# Nanobody variants against a Burkholderiales histidine kinase

A glutamate stood out on the helical surface of the target, a histidine kinase from Burkholderiales (possibly a single domain), placing a negative charge beside a patch of leucines and alanines. All structures and outcomes here were computed from models of the interface, not measured.

Target: MAMDKDTPRTQPPSLHQLTSAITEIHSSVQENCTEISALAQLALAAVHAPQEHHSQQALAHALRAIRDSADLLAGHVKVEARRVV

Starting nanobody: EVQLVESGGGVVQPGGSLRLSCAASGSISSSDTMYWYRQAAGIERELIATIFEGDVAMYVDSVKGRFTISRDNSENTMYLQMNSLRAEDTGLYYCAASVSGRFGRGRYWGQGTLVTVSS

A model of the two together, with the target as the first chain:
């Protein structure tokens, strides 16, 4: 059951809880954005190649990986933020 | 948990060849995406090749036609065959993997293997 946004926390988060959440968010942003940027660079290189069946398959894999990495980032940030707000 | 260990680096003359290996252990599957990166001194790590599910490969322009990424799923090992090596290929070569796990995707890195291309 998701926490009701109208229910305030009964205790403020500890310094350790805040630090842990920020650290996890920072790592998740760094890792997922690095992957998205790398895959986007490959996808751009593929756009300049001759149109081949393998190039289209590779581009689809790269785009799917980008989507998955973005969704993972959004979900991970949401989970960590909920633990402290 | 995944561990990646690169090997096969060394010193070679320009025009030479090397084959790098990346041995993976732990919870990795043939559907996971794997990568080769390289890092020259004083430069940020750059992606050079990727292998996707179905062994579909992509390369950056600077290595296309000279490097070949492949994977042996029975040994959980990825390879990078490097031909027609140039001085600018010198650097530390890393493998990486993006692995789906119970709590989301994780990204894992090896420690790198050094490739030196010099006369």
């Amino acid at each position: 059951m998701a926490m009701d946004k109208d229910t305030p926390r009964t205790q403020p988060p500890s310094l350790h809880q805040l630090t842990s959440a920020i650290t996890e968010i920072h790592s998740s942003v760094q890792e997922n954005c690095t992957e998205i940027s790398a895959l986007a660079q490959l996808a751009l290189a593929a756009v300049h190649a001759p149109q081949e069946h393998h190039s289209q398959q590779a581009l689809a894999h790269a785009l799917r990986a980008i989507r998955d990495s973005a969704d993972l980032l959004a979900g991970h940030v949401k989970v960590e933020a909920r633990r402290v707000v | 948990e995944v561990q990646l260990v690169e090997s096969g680096g060394g010193v070679v003359q320009p025009g030479g060849s090397l084959r790098l290996s990346c041995a993976a252990s732990g919870s990795i599957s043939s559907s996971d995406t794997m990568y080769w990166y390289r890092q020259a001194a004083g430069i940020e790590r750059e992606l050079i090749a990727t292998i996707f599910e179905g062994d579909v490969a992509m390369y950056v322009d600077s290595v296309k036609g000279r490097f070949t990424i492949s994977r042996d799923n029975s040994e959980n090992t990825m390879y990078l065959q490097m031909n027609s090596l140039r001085a600018e290929d010198t650097g530390l070569y890393y493998c990486a993997a993006s692995v789906s796990g119970r709590f989301g995707r994780g990204r894992y890195w090896g420690q790198g293997t050094l490739v030196t291309v010099s006369s």

Numbering ran sequentially along each chain rather than following an antibody scheme. The starting nanobody was the first incumbent, the design to beat. Its Y35, S98 and R107 met that glutamate, target E35, while its CDR2 loop lay against target L39, L42, A58, H61 and A62.

1. Y59G with R107Y was computed to be strongly unfavorable. In CDR3, R107 had formed a salt bridge with target E35, which a neutral tyrosine cannot do, while Y59 in CDR2 had only grazed target L42. The design could not be placed reliably on the target, so its contacts were unknown. The start remained the incumbent.

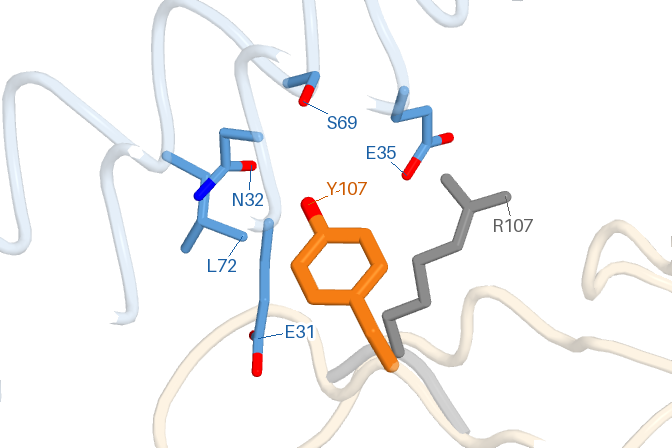
R107Y, laid onto the earlier pose, near target E31, N32, E35, S69 and L72, with the old side chain gray, the new one orange and target residues blue. Dashes in these pictures mark polar contacts in a single prediction; the text follows the consensus of the predictions, so the two can differ.

2. Pairing M58I with G104Y was also computed to be very unfavorable. M58 in CDR2 had nestled against target L42 and A58, and G104 in CDR3 had brushed target L72. No dependable pose emerged, but a branched isoleucine or a bulky tyrosine may have fitted poorly.

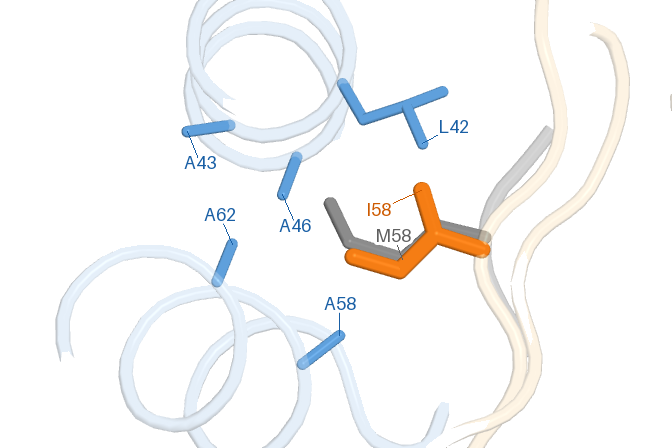
M58I beside target L42, A43, A46, A58 and A62.

3. E53G and R107Q were computed to be unfavorable. The backbone of E53, in CDR2, had hydrogen-bonded to target H61. Glycine may have loosened that loop, and glutamine lacked the charge that had paired with target E35, though the new arrangement was uncertain.

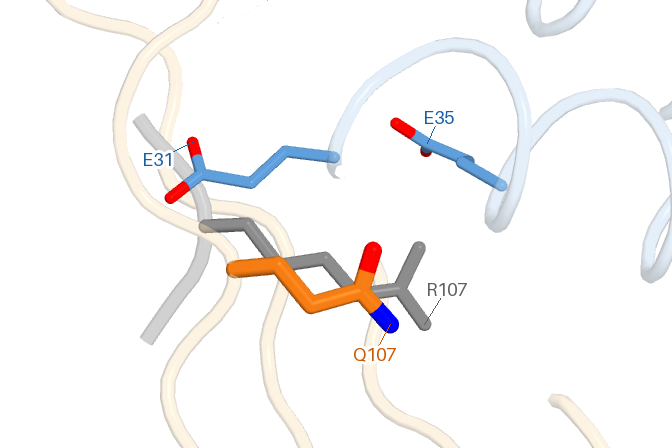
R107Q near target E31 and E35.

4. For A57T with G101E, the computed effect was about neutral. Alanine and threonine at this CDR2 position both just skimmed target A58, and neither residue at CDR3 position 101 kept a steady contact. Both swaps seemed peripheral, and neither was kept.

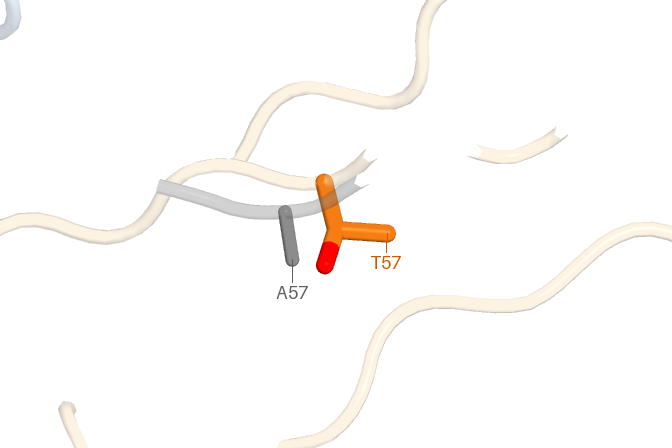
A57T, with no target residue close enough to draw.

5. E53D plus A57E came out unfavorable in the computation. Aspartate shortened the residue whose backbone had bonded to target H61, while glutamate added bulk and charge near target A58. Without a trustworthy pose, the cause stayed unclear.

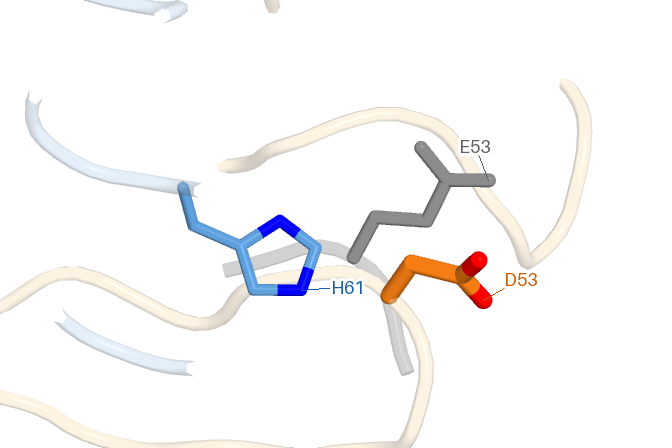
E53D beside target H61.

6. M58I with G104M was computed to be highly unfavorable. As in design 2, the methionine against target L42 and A58 and the glycine near target L72 changed together, leaving no clear pose. A flexible side chain at 104 did not rescue the pairing.

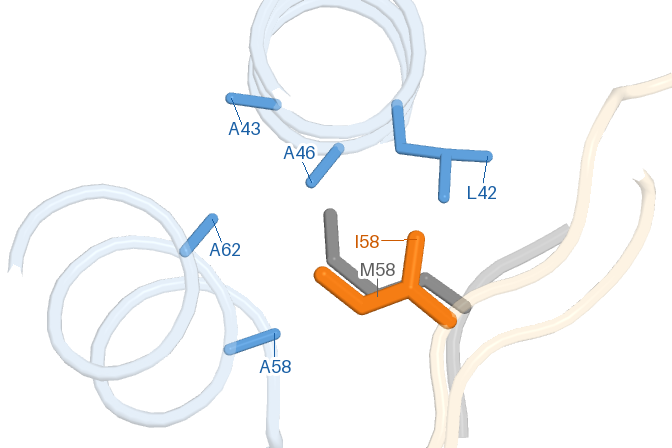
M58I among target L42, A43, A46, A58 and A62.

7. The swaps F52N and E53N had a strongly unfavorable computed effect. F52 in CDR2 had rested on target L39, H61 and A62, next to the backbone bond from E53. Two asparagines may have suited this largely nonpolar patch poorly, but their positions were unresolved.

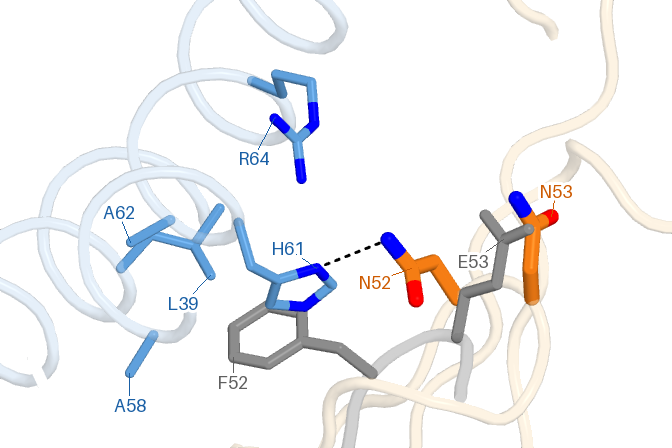
F52N and E53N near target L39, A58, H61, A62 and R64.

8. F52S with E53Y was likewise computed to be very unfavorable. A small hydroxyl side chain replaced the ring on target L39, H61 and A62, while its neighbor grew bulkier and lost its charge. With no reliable placement, either could have been responsible.

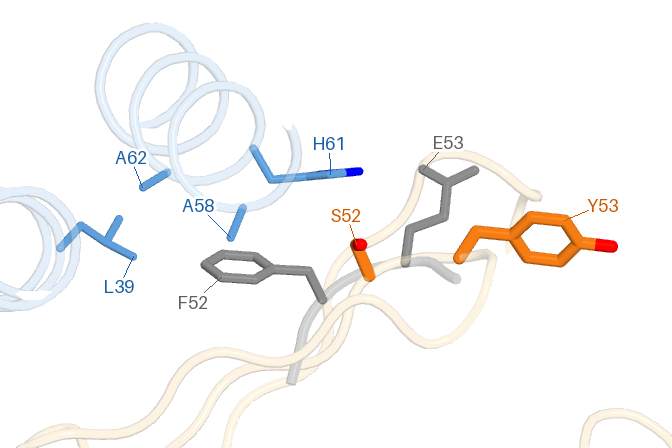
F52S and E53Y near target L39, A58, H61 and A62.

9. Combining M58I with R107K was computed to be sharply unfavorable. Lysine kept the charge that had attracted target E35, though it offers fewer hydrogen bonds than arginine. The pose was uncertain, but a third large loss involving M58I suggested that branching near the backbone fitted badly against target L42 and A58.

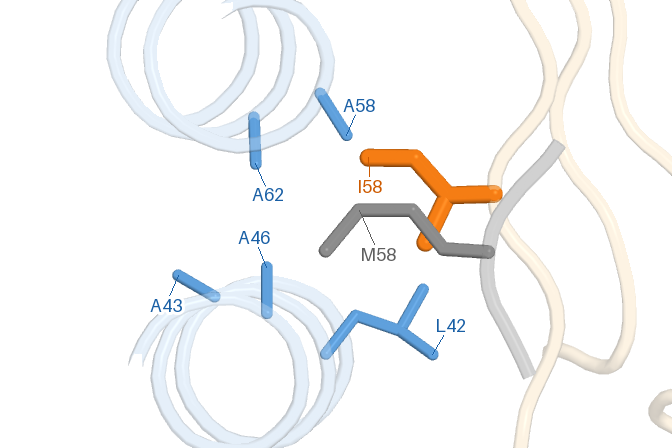
M58I with target L42, A43, A46, A58 and A62.

10. F52N and G104I together were computed to be strongly unfavorable. One put a polar amide where the binder had met target L39 and A62, and the other restricted a flexible spot near target L72. No firm pose was available to separate these explanations.

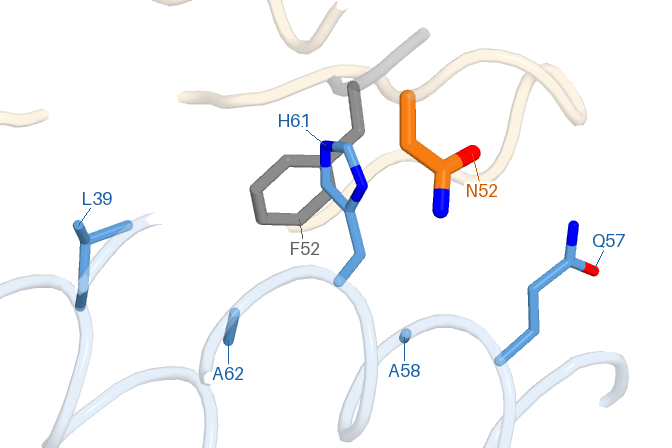
F52N near target L39, Q57, A58, H61 and A62.

11. V56H with M58L was computed to be roughly neutral. In CDR2, histidine kept the valine's contacts with target A58 and H61 and also reached target Q57. Leucine preserved the packing on target L42 and A58, apparently an adequate hydrophobic substitute here. The incumbent stayed.

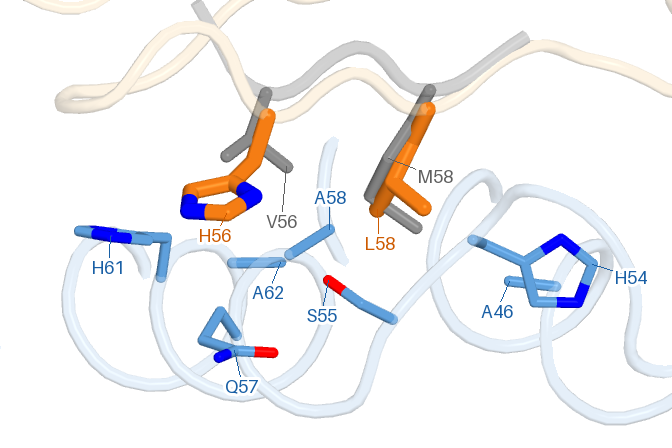
M58L and V56H near target residues including Q57, A58, H61 and A62.

12. For T50F with F52R, the computed result was very unfavorable. T50 in CDR2 had lightly touched target L42, and a ring there may have been too large. Arginine brought charge toward target L39 and A62, where burial would be costly. Neither new side chain could be located confidently.

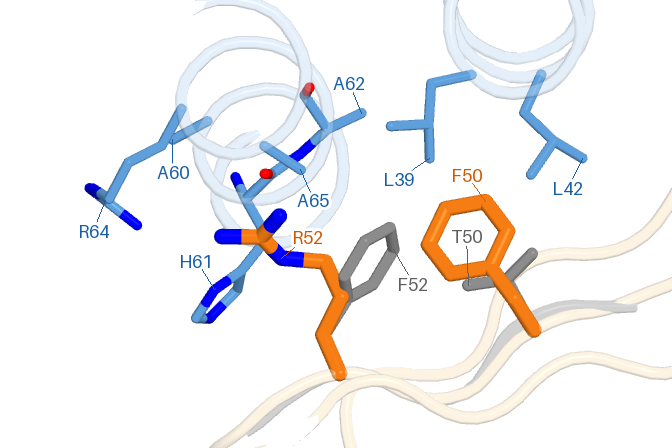
F52R and T50F, laid onto the earlier pose, near target residues including L39, L42, H61 and A62.

13. T50R plus M58W was computed to be highly unfavorable. Both original residues had bordered target L42, and both replacements were larger, one of them charged. Crowding was a plausible cause, though no dependable pose confirmed it.

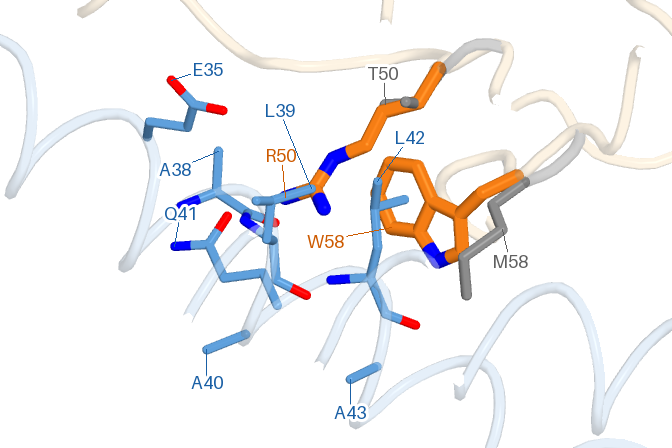
M58W and T50R, laid onto the earlier pose, near target residues including E35, A38, L39 and L42.

14. An unfavorable result was computed for E53H with R107K. The original residues had held target H61 and E35, respectively, and the new contacts were undetermined. Keeping a positive charge at 107 was not enough in this pairing, perhaps because arginine's shape or the acid at 53 mattered.

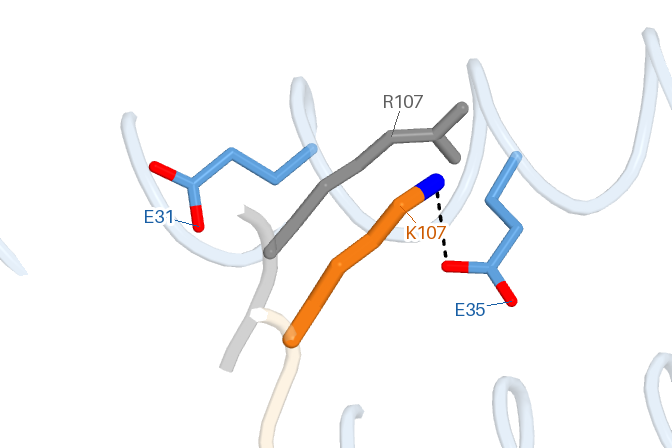
R107K near target E31 and E35.

15. A57I with M58L was computed to be unfavorable. Leucine had packed acceptably on target L42 and A58 in design 11, so suspicion fell on A57I, although V56H was also absent here. The alanine's faint contact with target A58 did not explain the loss, and the pose was unresolved.

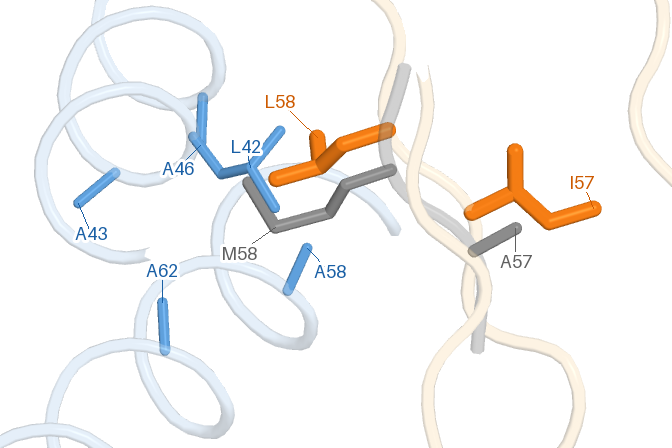
M58L and A57I near target L42, A43, A46, A58 and A62.

16. Y35R and Y59D proved strongly unfavorable in the computation. The binder's Y35, in CDR1, had both leaned on and hydrogen-bonded to target E35. Arginine offered a complementary charge but lacked the ring, and aspartate added charge near target L42. No convincing pose resulted.

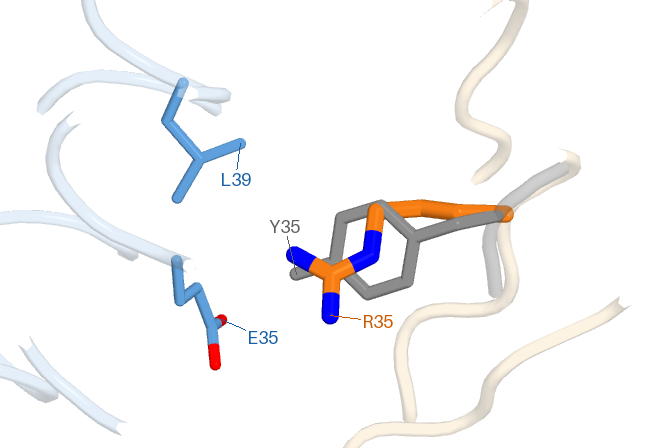
Y35R, laid onto the earlier pose, beside target E35 and L39.

17. F52S with R105N was computed to be very unfavorable. R105 in CDR3 had stretched across target D68 and L72, which the shorter asparagine may not have reached. Serine again brought polarity toward target L39 and A62. The new geometry remained uncertain.

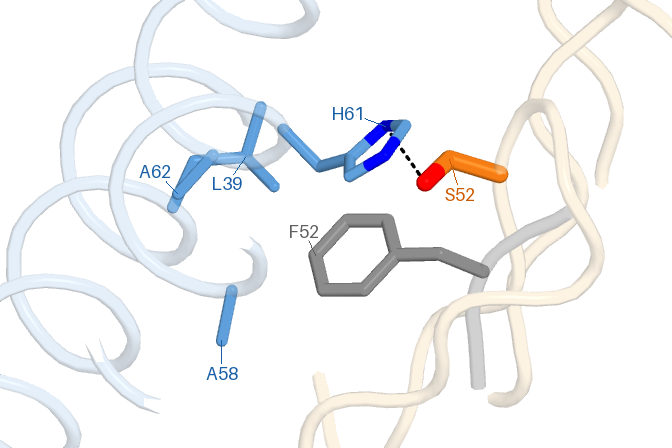
F52S near target L39, A58, H61 and A62.

18. S98V with R105Y was computed to be favorable, and this design became the incumbent. Y105 kept the packing on target D68 and L72 and added a hydrogen bond to D68. V98, in CDR3, gave up the serine's hydrogen bond to target E35 and merely brushed it. Elsewhere, binder Y35 gained contact with target L39, while framework L47 lost its packing on target L42. A ring may have suited the target's L72 better, but neither swap was tested alone.

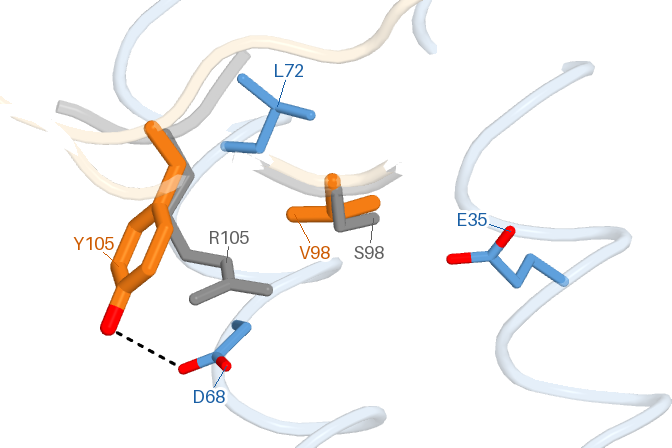
R105Y and S98V, with the old binder laid onto the new pose, near target E35, D68 and L72.

19. F52G with Y105F, made on the new incumbent, was computed to be strongly favorable, and both swaps were kept. F105 stayed on target L72 but lost the contacts with target D68. F52 had been resting on target H61 and A62, whereas glycine scarcely met H61. Instead, binder T33 and T50 packed against that histidine, and T50 hydrogen-bonded to it. Binder E53 lost its backbone bond to H61, and V56 its packing on target A58. Removing the ring may have let the histidine settle against the threonines without a polar side chain intervening, though the credit could not be divided between the swaps.

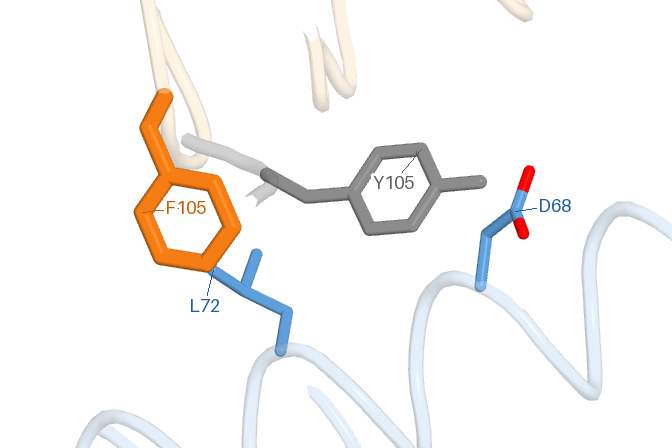
Y105F beside target D68 and L72.

Design 19 was the best overall, carrying F52G, S98V and R105F relative to the start. It was computed to be far more favorable than the start, with moderate confidence in its predicted interface.

Final nanobody: EVQLVESGGGVVQPGGSLRLSCAASGSISSSDTMYWYRQAAGIERELIATIGEGDVAMYVDSVKGRFTISRDNSENTMYLQMNSLRAEDTGLYYCAAVVSGRFGFGRYWGQGTLVTVSS

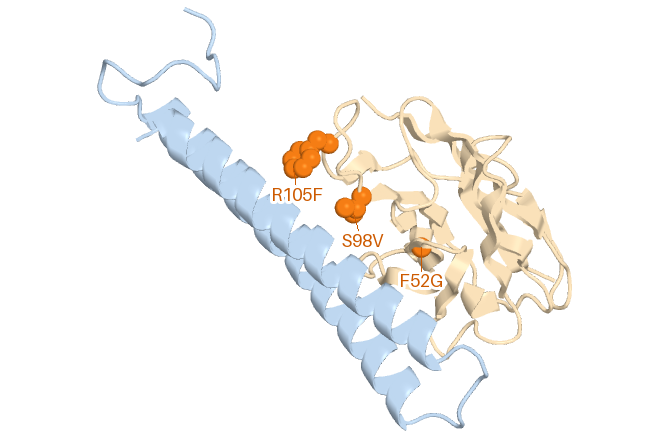
The whole final complex, with the target pale blue, the binder pale orange and side chains that differ from the start as orange spheres.

The predictions favored a polar network around target E35. In the final model, binder Y35 and framework Y37 hydrogen-bonded to it, and R107 formed salt bridges with target E31 and E35 and hydrogen bonds with target N32 and S69. Framework W109 also bonded to target E31.

Around target H61, they favored small side chains: glycine at binder position 52, with T33, T50 and V56 touching the histidine and E53 pairing with target R64. Hydrophobic contacts completed the interface, with binder F105 on target L72, L47 on target A38, and M58 on target L42, A58, H61 and A62. Leucine at 58 was tolerated in one pairing.

The predictions disfavored designs that replaced binder Y35, E53 or R107, put polar or charged side chains at 52, used isoleucine or tryptophan at 58, or added bulk at 50 or 104. Because every swap came with a partner, these cautions applied most firmly to the combinations tried.